A minibinder for the thioesterase YigI

The target is the medium/long-chain acyl-CoA thioesterase YigI from Tistrella.

Target sequence: MTITLAEAERLLPAHELPEFRVQDPDFEARVRASFDAQAIMRTIGAVMTLCAPGLCEIELPWSEMVTQQDGFYHGGIVGAVADSACGYACHTLMRPQTRVLTVEYKLNLMAPAVGRKLIARARVLRSGRTLSVAQCDVFGDRDGRPIFCAASQSTLIEVSEI

Starting binder sequence: MTLDEIADEIIRRAKEEHGISPGDPAALYAYGGRLNEYAGDLLDEYGLDNIDSLSYVMRRVYSYFR

Predicted structure:
């Protein structure tokens, strides 16, 4: 018998689901301020639409400046929003007065990145003392119909503010 | 239908209706939009329409044809 993802989530006791404890009750303000200061996101018009413990969603509206030669979103742009989403998902769980830095990430582009916006939806897979791991699913919004076009996994570190 | 059964149906359509074979990444990529539409339609029909269910289904489809 095969169960759906939604059914699996309902069947697991809440305390047995992955839970993340925030270390900073003001994490949302801190994370959003960091995102707003990130010049590349402002330049391309990206907005953070979800910020919750271990979760981050960034949307990027289409514009000509983010496209590659065939009119798709450039793979590097897809990577930029996925990387930021993963970093900020992890940062929600970090201590106050810290920064988050990407150590490495891999991006798989599996379908054309198209649509009036991209949606980068990241969640933390592991939040360790030094290293965190997050996964991002990237969707194109083609006229209200999502296309799952890319996936990434990132390794990040927590560093103290200087 | 379950999410796994939906993924199996998308795989069936890809193979039987569009001639996509495992190891043919160009064909899979070219039909990616169509296959996502099939998945969205089936998810909606069965009350499973959410973005996480779409990525679950399509991740299985993409993995099958790699």
């Amino acid at each position: 018998m095969t169960i759906t993802l939604a059914e699996a989530e309902r069947l697991l006791p809440a305390h047995e689901l992955p839970e993340f404890r925030v270390q900073d009750p003001d994490f949302e303000a801190r994370v959003r301020a960091s995102f707003d200061a990130q010049a590349i996101m402002r330049t391309i018009g990206a907005v953070m639409t979800l910020c919750a413990p271990g979760l981050c969603e960034i949307e990027l509206p289409w514009s000509e400046m983010v496209t590659q030669q065939d009119g798709f979103y450039h793979g590097g742009i897809v990577g930029a929003v996925a990387d930021s989403a993963c970093g900020y998902a992890c940062h929600t769980l970090m201590r106050p007065q810290t920064r988050v830095l990407t150590v490495e990430y891999k991006l798989n582009l599996m379908a054309p990145a198209v649509g009036r916006k991209l949606i980068a939806r990241a969640r933390v897979l592991r939040s360790g003392r030094t290293l965190s791991v997050a996964q991002c699913d990237v969707f194109g919004d083609r006229d209200g119909r999502p296309i799952f076009c890319a996936a990434s996994q990132s390794t990040l570190i927590e560093v103290s503010e200087i | 239908m379950t999410l796994d059964e939906i993924a199996d149906e998308i795989i069936r359509r890809a193979k039987e209706e569009h001639g996509i074979s495992p190891g043919d990444p160009a064909a899979l990529y070219a039909y990616g939009g169509r296959l996502n539409e099939y998945a969205g339609d089936l998810l909606d029909e069965y009350g499973l329409d959410n973005i996480d269910s779409l990525s679950y289904v399509m991740r299985r489809v993409y993995s099958y044809f790699r």

All structures and binding outcomes here are computed predictions rather than measurements.

Round 1 makes the binder mutation I51L in helix 3, where isoleucine rests against the target's R121 and F139. Against the target, the variant is predicted to perform better than the starting design, and it becomes the running best. Leucine keeps those contacts and adds target I119 and P146. Branching one carbon farther from the backbone probably lets it fill this largely hydrophobic patch better.

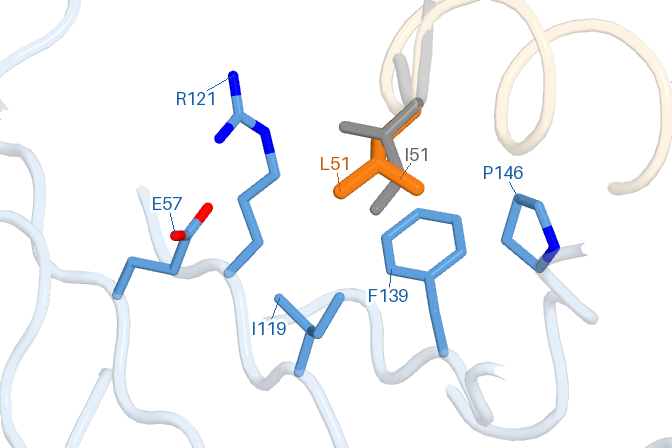
I51L, with the old side chain in gray, the new one in orange, and target residues including I119, R121, F139 and P146 in blue. Only one of the repeated predictions is pictured each time, with dashes for its possible hydrogen bonds; a bond that most other predictions lack is treated as absent in the text.

Round 2 combines E37D, D52Y and L54Y. The binder's E37 and D52 form salt bridges with target R142 and R121, respectively, while L54 lies against target F139 and P146. With these mutations, the predicted association seems to deteriorate. D37 pairs with target R142 and R145, and Y54 adds target F148 and a hydrogen bond to the P146 backbone. Y52 touches target A8 and L12 but gives up the salt bridge, a cost that may outweigh the additions.

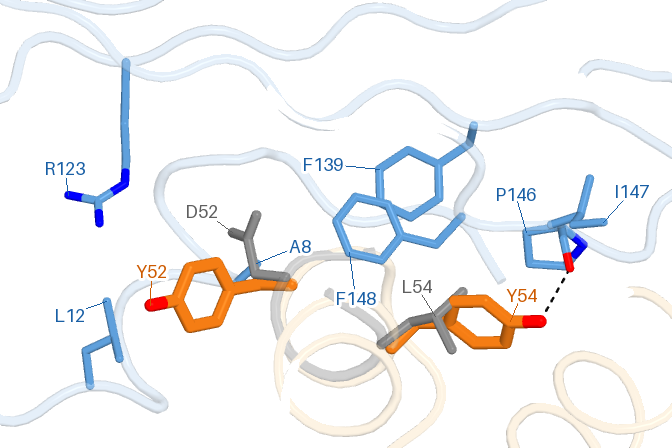
D52Y and L54Y near target A8, L12, F139, P146 and F148.

Round 3 brings Y29G, E37L and S55Y. Y29 covers target M110, A111 and P112, E37 pairs with target R142, and S55 hydrogen-bonds to target D137 beside F139 and F148. The set is a large predicted loss for binding, with no reliable placement on the target. Removing a ring, removing a charge and crowding a small site could each contribute.

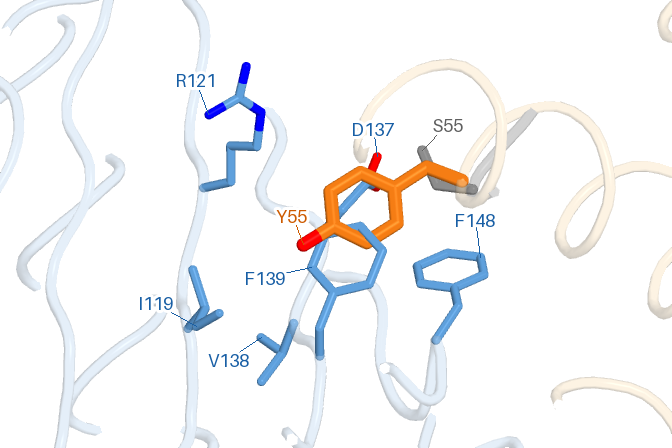
S55Y, overlaid on the earlier design's pose, near target D137, F139 and F148.

Round 4 tries G32Y in helix 2, where glycine only grazes target A111. The variant is predicted to perform on par with the running best, which stays unchanged. Y32 lies against target A111, P112 and I147, but the binder shifts and its Y29 loses target M110 and A111. One contact patch appears to be traded for another.

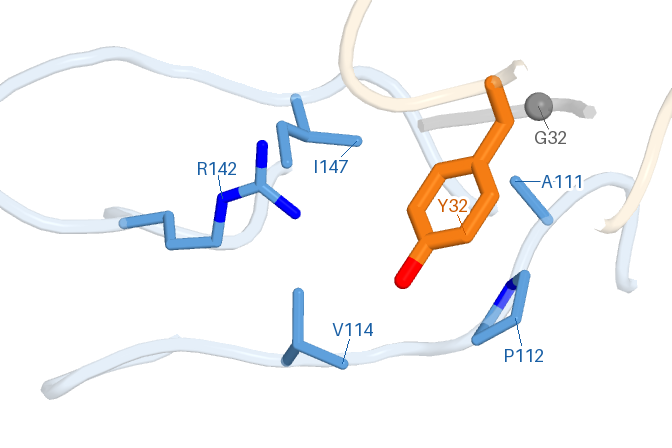
G32Y near target A111, P112 and I147.

Round 5 introduces L51E, S55Q and R59N. L51 occupies the patch around target F139, S55 hydrogen-bonds to target D137, and R59 forms a salt bridge with that aspartate while leaning on target F148. The predicted association seems to deteriorate sharply, and no dependable pose emerges. A charge on the hydrophobic patch and disrupted pairing with D137 are both plausible causes.

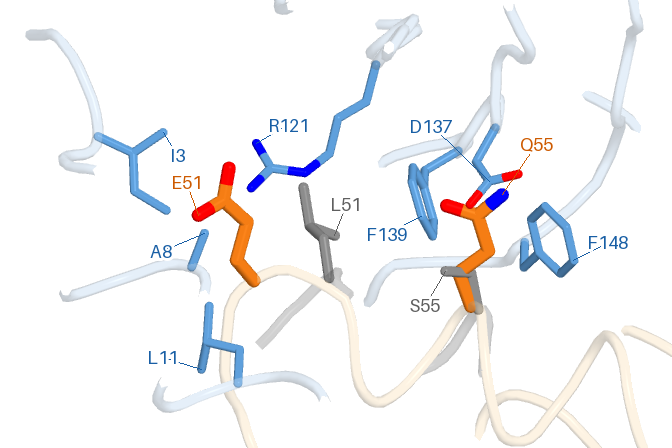
L51E and S55Q, overlaid on the earlier design's pose, near target R121, D137 and F139.

Round 6 tests L28Y, at a helix 2 position with no consistent target contact. L28Y is a predicted loss for binding. The tyrosine merely brushes target M110, while the binder's Y62 loses its packing and backbone hydrogen bond with target F148. The new ring may unsettle a more useful neighbor.

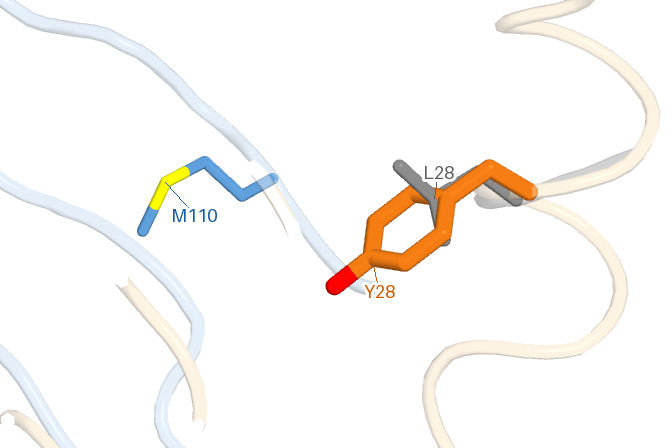
L28Y beside target M110.

Round 7 combines Y29M, L51K and D52S. Y29 covers target M110 through P112, L51 sits among target I119, R121, F139 and P146, and D52 pairs with R121. The variant is predicted to perform far worse than the running best. M29 keeps the same partners, but K51 loses R121 and P146, and S52 offers R121 only a hydrogen bond. Adding a positive charge and removing a negative one beside this arginine is probably unfavorable, though no mutation is isolated.

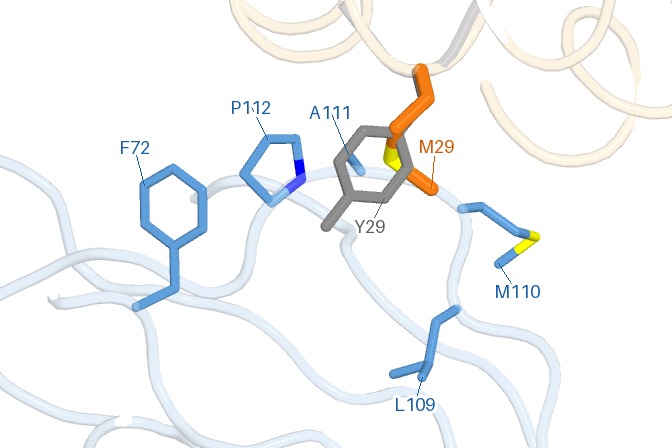
Y29M near target M110, A111 and P112.

Round 8 makes G33I, E37D and Y62W. G33 scarcely reaches target R142 and I147, E37 pairs with R142, and Y62 touches target M110 and F148, hydrogen-bonding to the latter's backbone. The predicted association seems to improve, and all three mutations join I51L in the running best. In a shifted pose, I33 nestles against target P112 and I147, D37 keeps the salt bridge, and W62 lies on target N108 and M110, giving up F148. Added hydrophobic surface may explain the gain, but the credit belongs to the set.

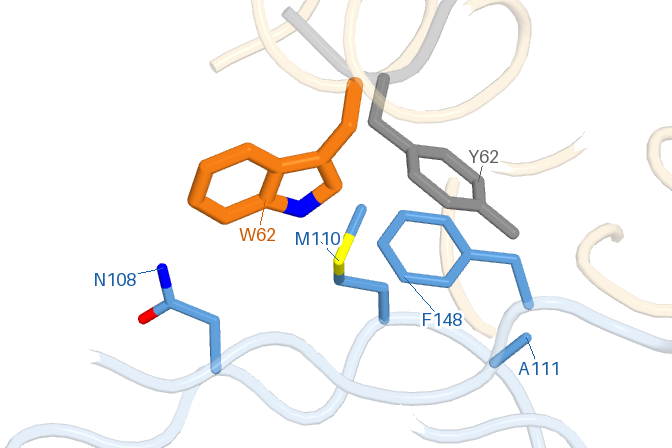
Y62W near target N108, M110 and F148.

Round 9 tries D4N, N50I and S55A. The binder's D4 and N50 have no lasting target contacts, while S55 hydrogen-bonds to target D137. The combination is a predicted loss for binding. N4 still touches nothing, I50 reaches target P146, and A55 retains target F139 and F148 but loses D137. These contacts do not settle the cause.

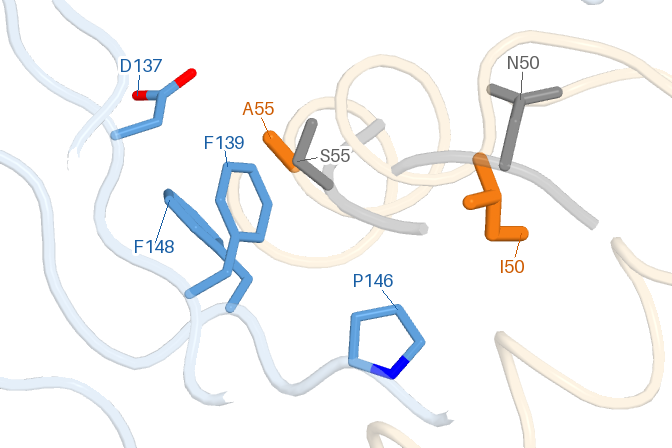
S55A and N50I near target D137, F139, P146 and F148.

Round 10 brings L51F, L54F and R66D. Both leucines touch target F139 and P146, and the terminal R66 grazes target N108. The variant is predicted to perform worse than the running best. F51 loses P146, F54 exchanges target I147 for F148, and D66 makes no stable contact. The pose shifts and the binder's S55 packs less well, suggesting that the rings are too bulky here.

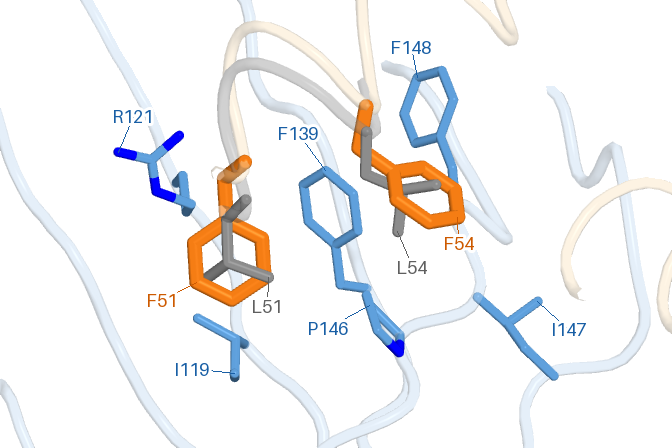
L51F and L54F near target I119, R121, F139, P146 and F148.

Round 11 introduces D37R, D52L and S55T. The two aspartates pair with target R142 and R121, and S55 with target D137. The predicted association seems to deteriorate greatly, leaving no credible pose. Both salt bridges lose their acid, and R37 would likely repel R142. Threonine's extra methyl could also crowd its site.

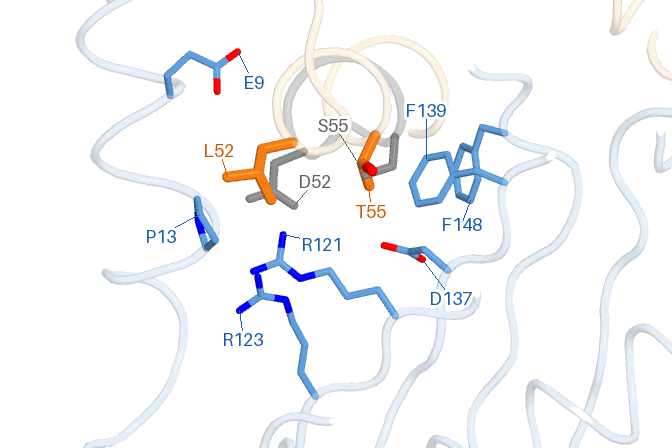
D52L and S55T, overlaid on the earlier design's pose, near target R121, D137 and F139.

Round 12 combines S21E, R34K and S55A. Of the original residues, only S55 consistently touches the target, at D137, F139 and F148. The set is predicted to be binding-neutral and is not carried forward. E21 and K34 stay clear of the target, while A55 keeps both phenylalanines. The serine's hydrogen bond appears dispensable.

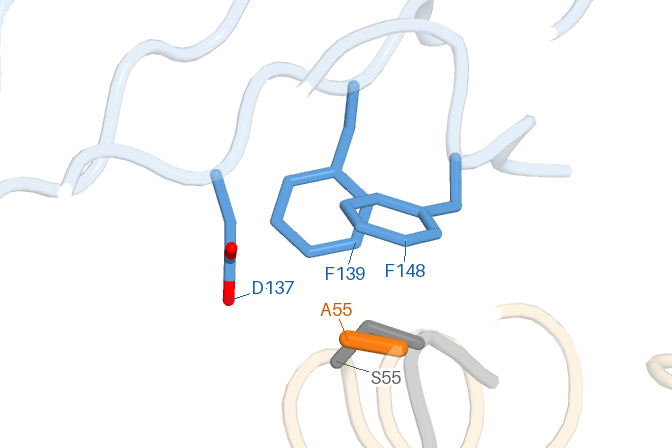
S55A near target D137, F139 and F148.

Round 13 tests D4N alone, at a helix 1 position without a steady target partner. The variant is predicted to perform on par with the running best and is not kept. Although the pose shifts, N4 finds no partner either, so this charge probably matters little.

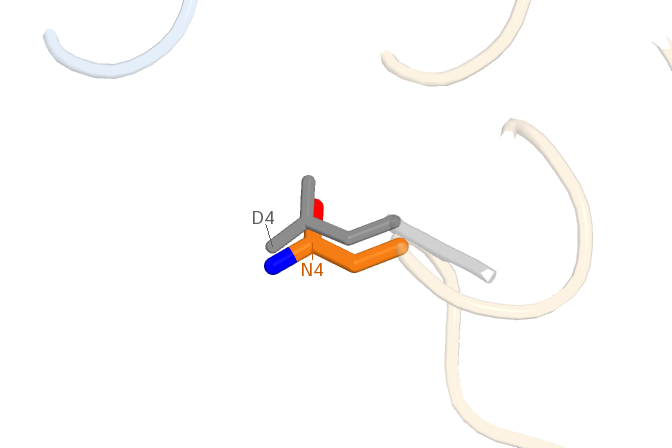
D4N, with no target residue close enough to draw.

Round 14 makes G40S in helix 2, where glycine has no regular target contact. With G40S, the predicted association seems to hold, and the running best is unchanged. Serine just reaches target P146, probably too lightly to help.

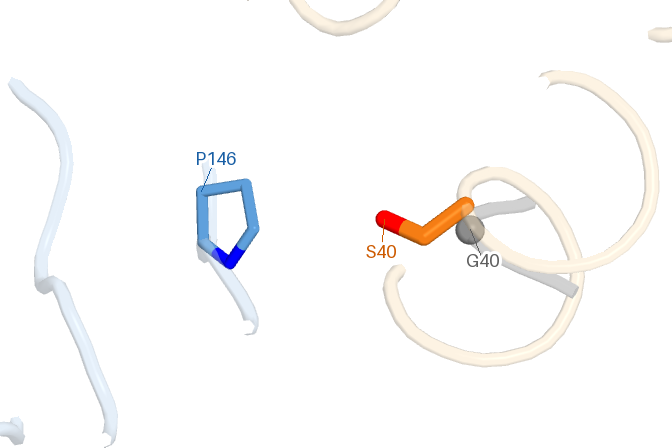
G40S beside target P146.

Round 15 tries N36S. This helix 2 asparagine rests on target I147 and hydrogen-bonds to the backbone of target F148. N36S is a predicted loss for binding. Serine keeps both interactions, and the binder's I33 even gains target V114, so the contacts do not explain the result. Asparagine's longer reach may give better geometry.

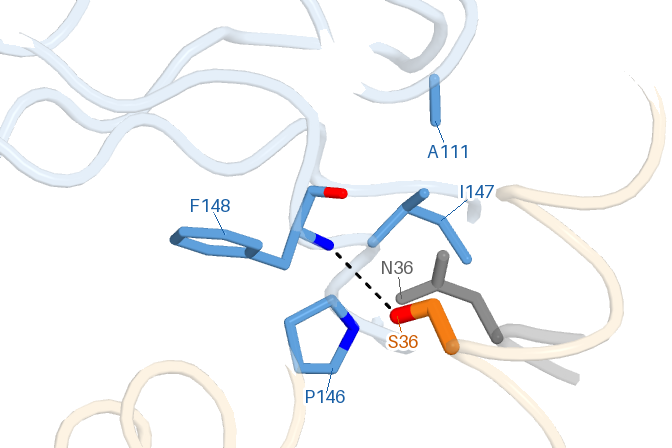
N36S near target I147 and F148.

Round 16 brings N36W, L54W and R59Y. N36 bonds to the target's F148 backbone, L54 touches target F139, P146 and I147, and R59 pairs with target D137. The variant is predicted to perform far worse than the running best and has no convincing pose. The large rings probably overfill the interface while displacing its polar pairings.

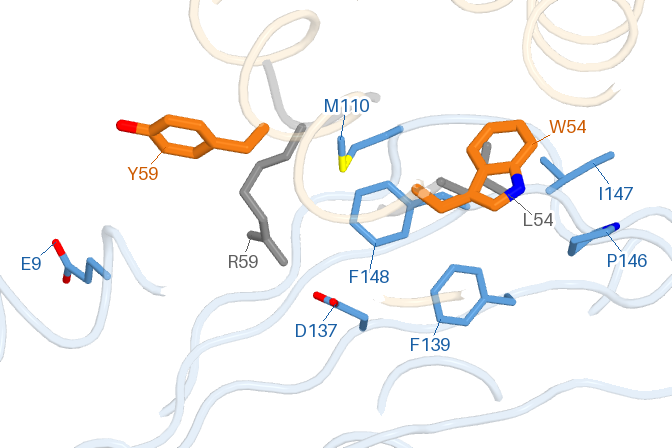
R59Y and L54W, overlaid on the earlier design's pose, near target D137, F139, P146 and F148.

Round 17 isolates S55A, replacing the serine that hydrogen-bonds to target D137. The predicted association seems to hold, and the running best keeps serine. Alanine still fits against target D137, F139 and F148, so small size seems to matter more than the hydroxyl. With D4N also neutral alone, N50I becomes the likeliest cause of round 9's decline.

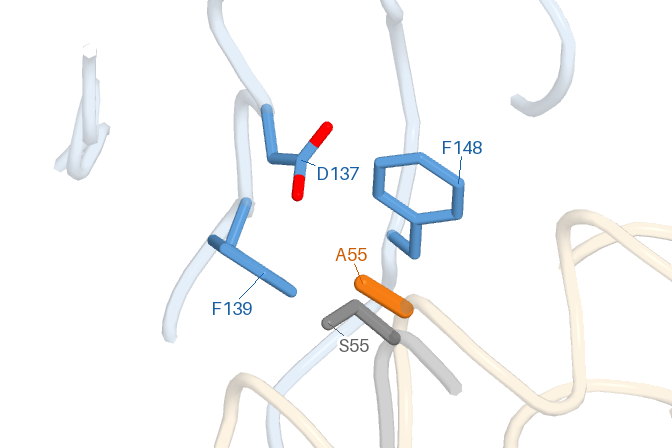
S55A alongside target D137, F139 and F148.

Round 18 combines I33F, R34E and L51I. I33 touches target P112 and I147, R34 has no steady target partner, and L51 fills the patch around target F139. Together they are a predicted loss for binding. F33 adds target V114 and E34 remains unengaged, while I51 picks up target I3 but loses I119 and R121. The reversal at 51 is a likely contributor, consistent with round 1.

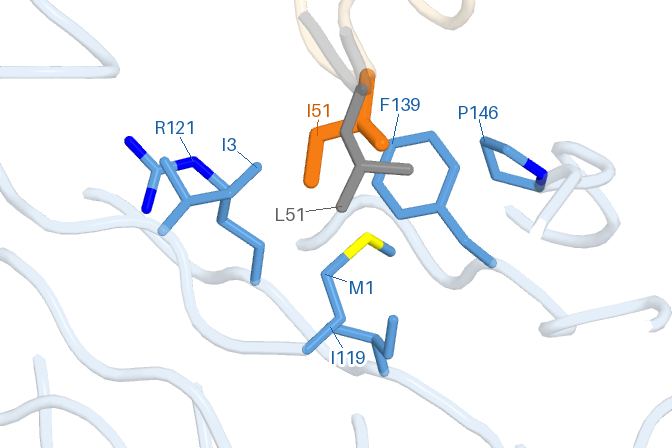
L51I near target I3, I119, R121, F139 and P146.

Round 19 tests S53G, at a helix 3 position with no persistent target contact. The variant is predicted to perform on par with the running best and is not adopted. Glycine makes no contact either, which probably explains the tolerance.

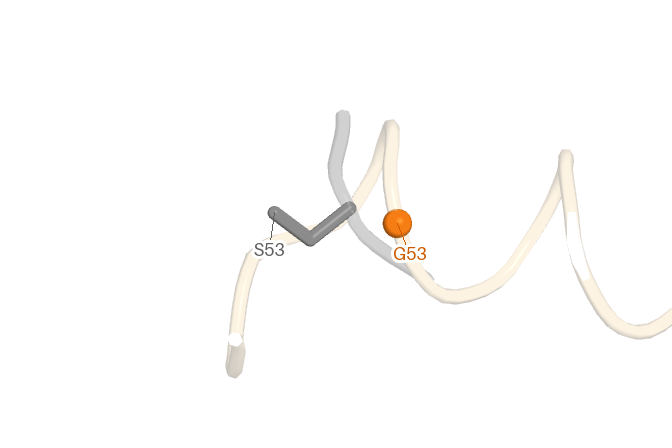
S53G, with no target residue near enough to show.

The best design overall comes from round 8 and carries G33I, E37D, I51L and Y62W. It is predicted to bind far better than the starting design, with a confidently modelled interface.

Final binder sequence: MTLDEIADEIIRRAKEEHGISPGDPAALYAYGIRLNDYAGDLLDEYGLDNLDSLSYVMRRVWSYFR

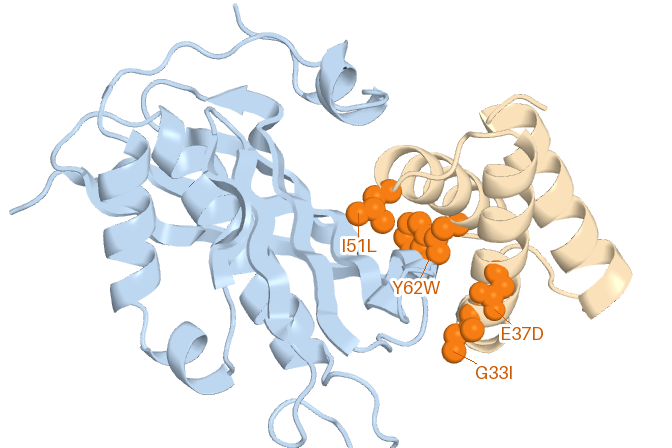
The whole final complex, with the target in pale blue, the binder in pale orange, and side chains that differ from the start as orange spheres.

The predictions favor a binder whose helices 2 and 3 lay well-fitted hydrophobic side chains across the target's strands and adjoining loop. Leucine at binder position 51, the only improvement isolated by a single mutation, covers target I119, R121, F139 and P146. L54 and M58 extend this surface to target I147 and F148. Y29, I33 and W62 cover the region from target N108 to P112, with the latter two supported only as part of a set. Position 55 suits a small residue, serine or alanine, and position 36 favors asparagine facing the target's F148 backbone.

Around this core, the predictions favor complementary charges: acids at binder positions 37 and 52 for target R142 and R121, and arginine at 59 for target D137. They disfavor tyrosine at 28 and serine at 36. Evidence from combined mutations also argues against breaking those salt bridges, placing a charge at 51, putting aromatic rings at 51 or 54, and enlarging 55.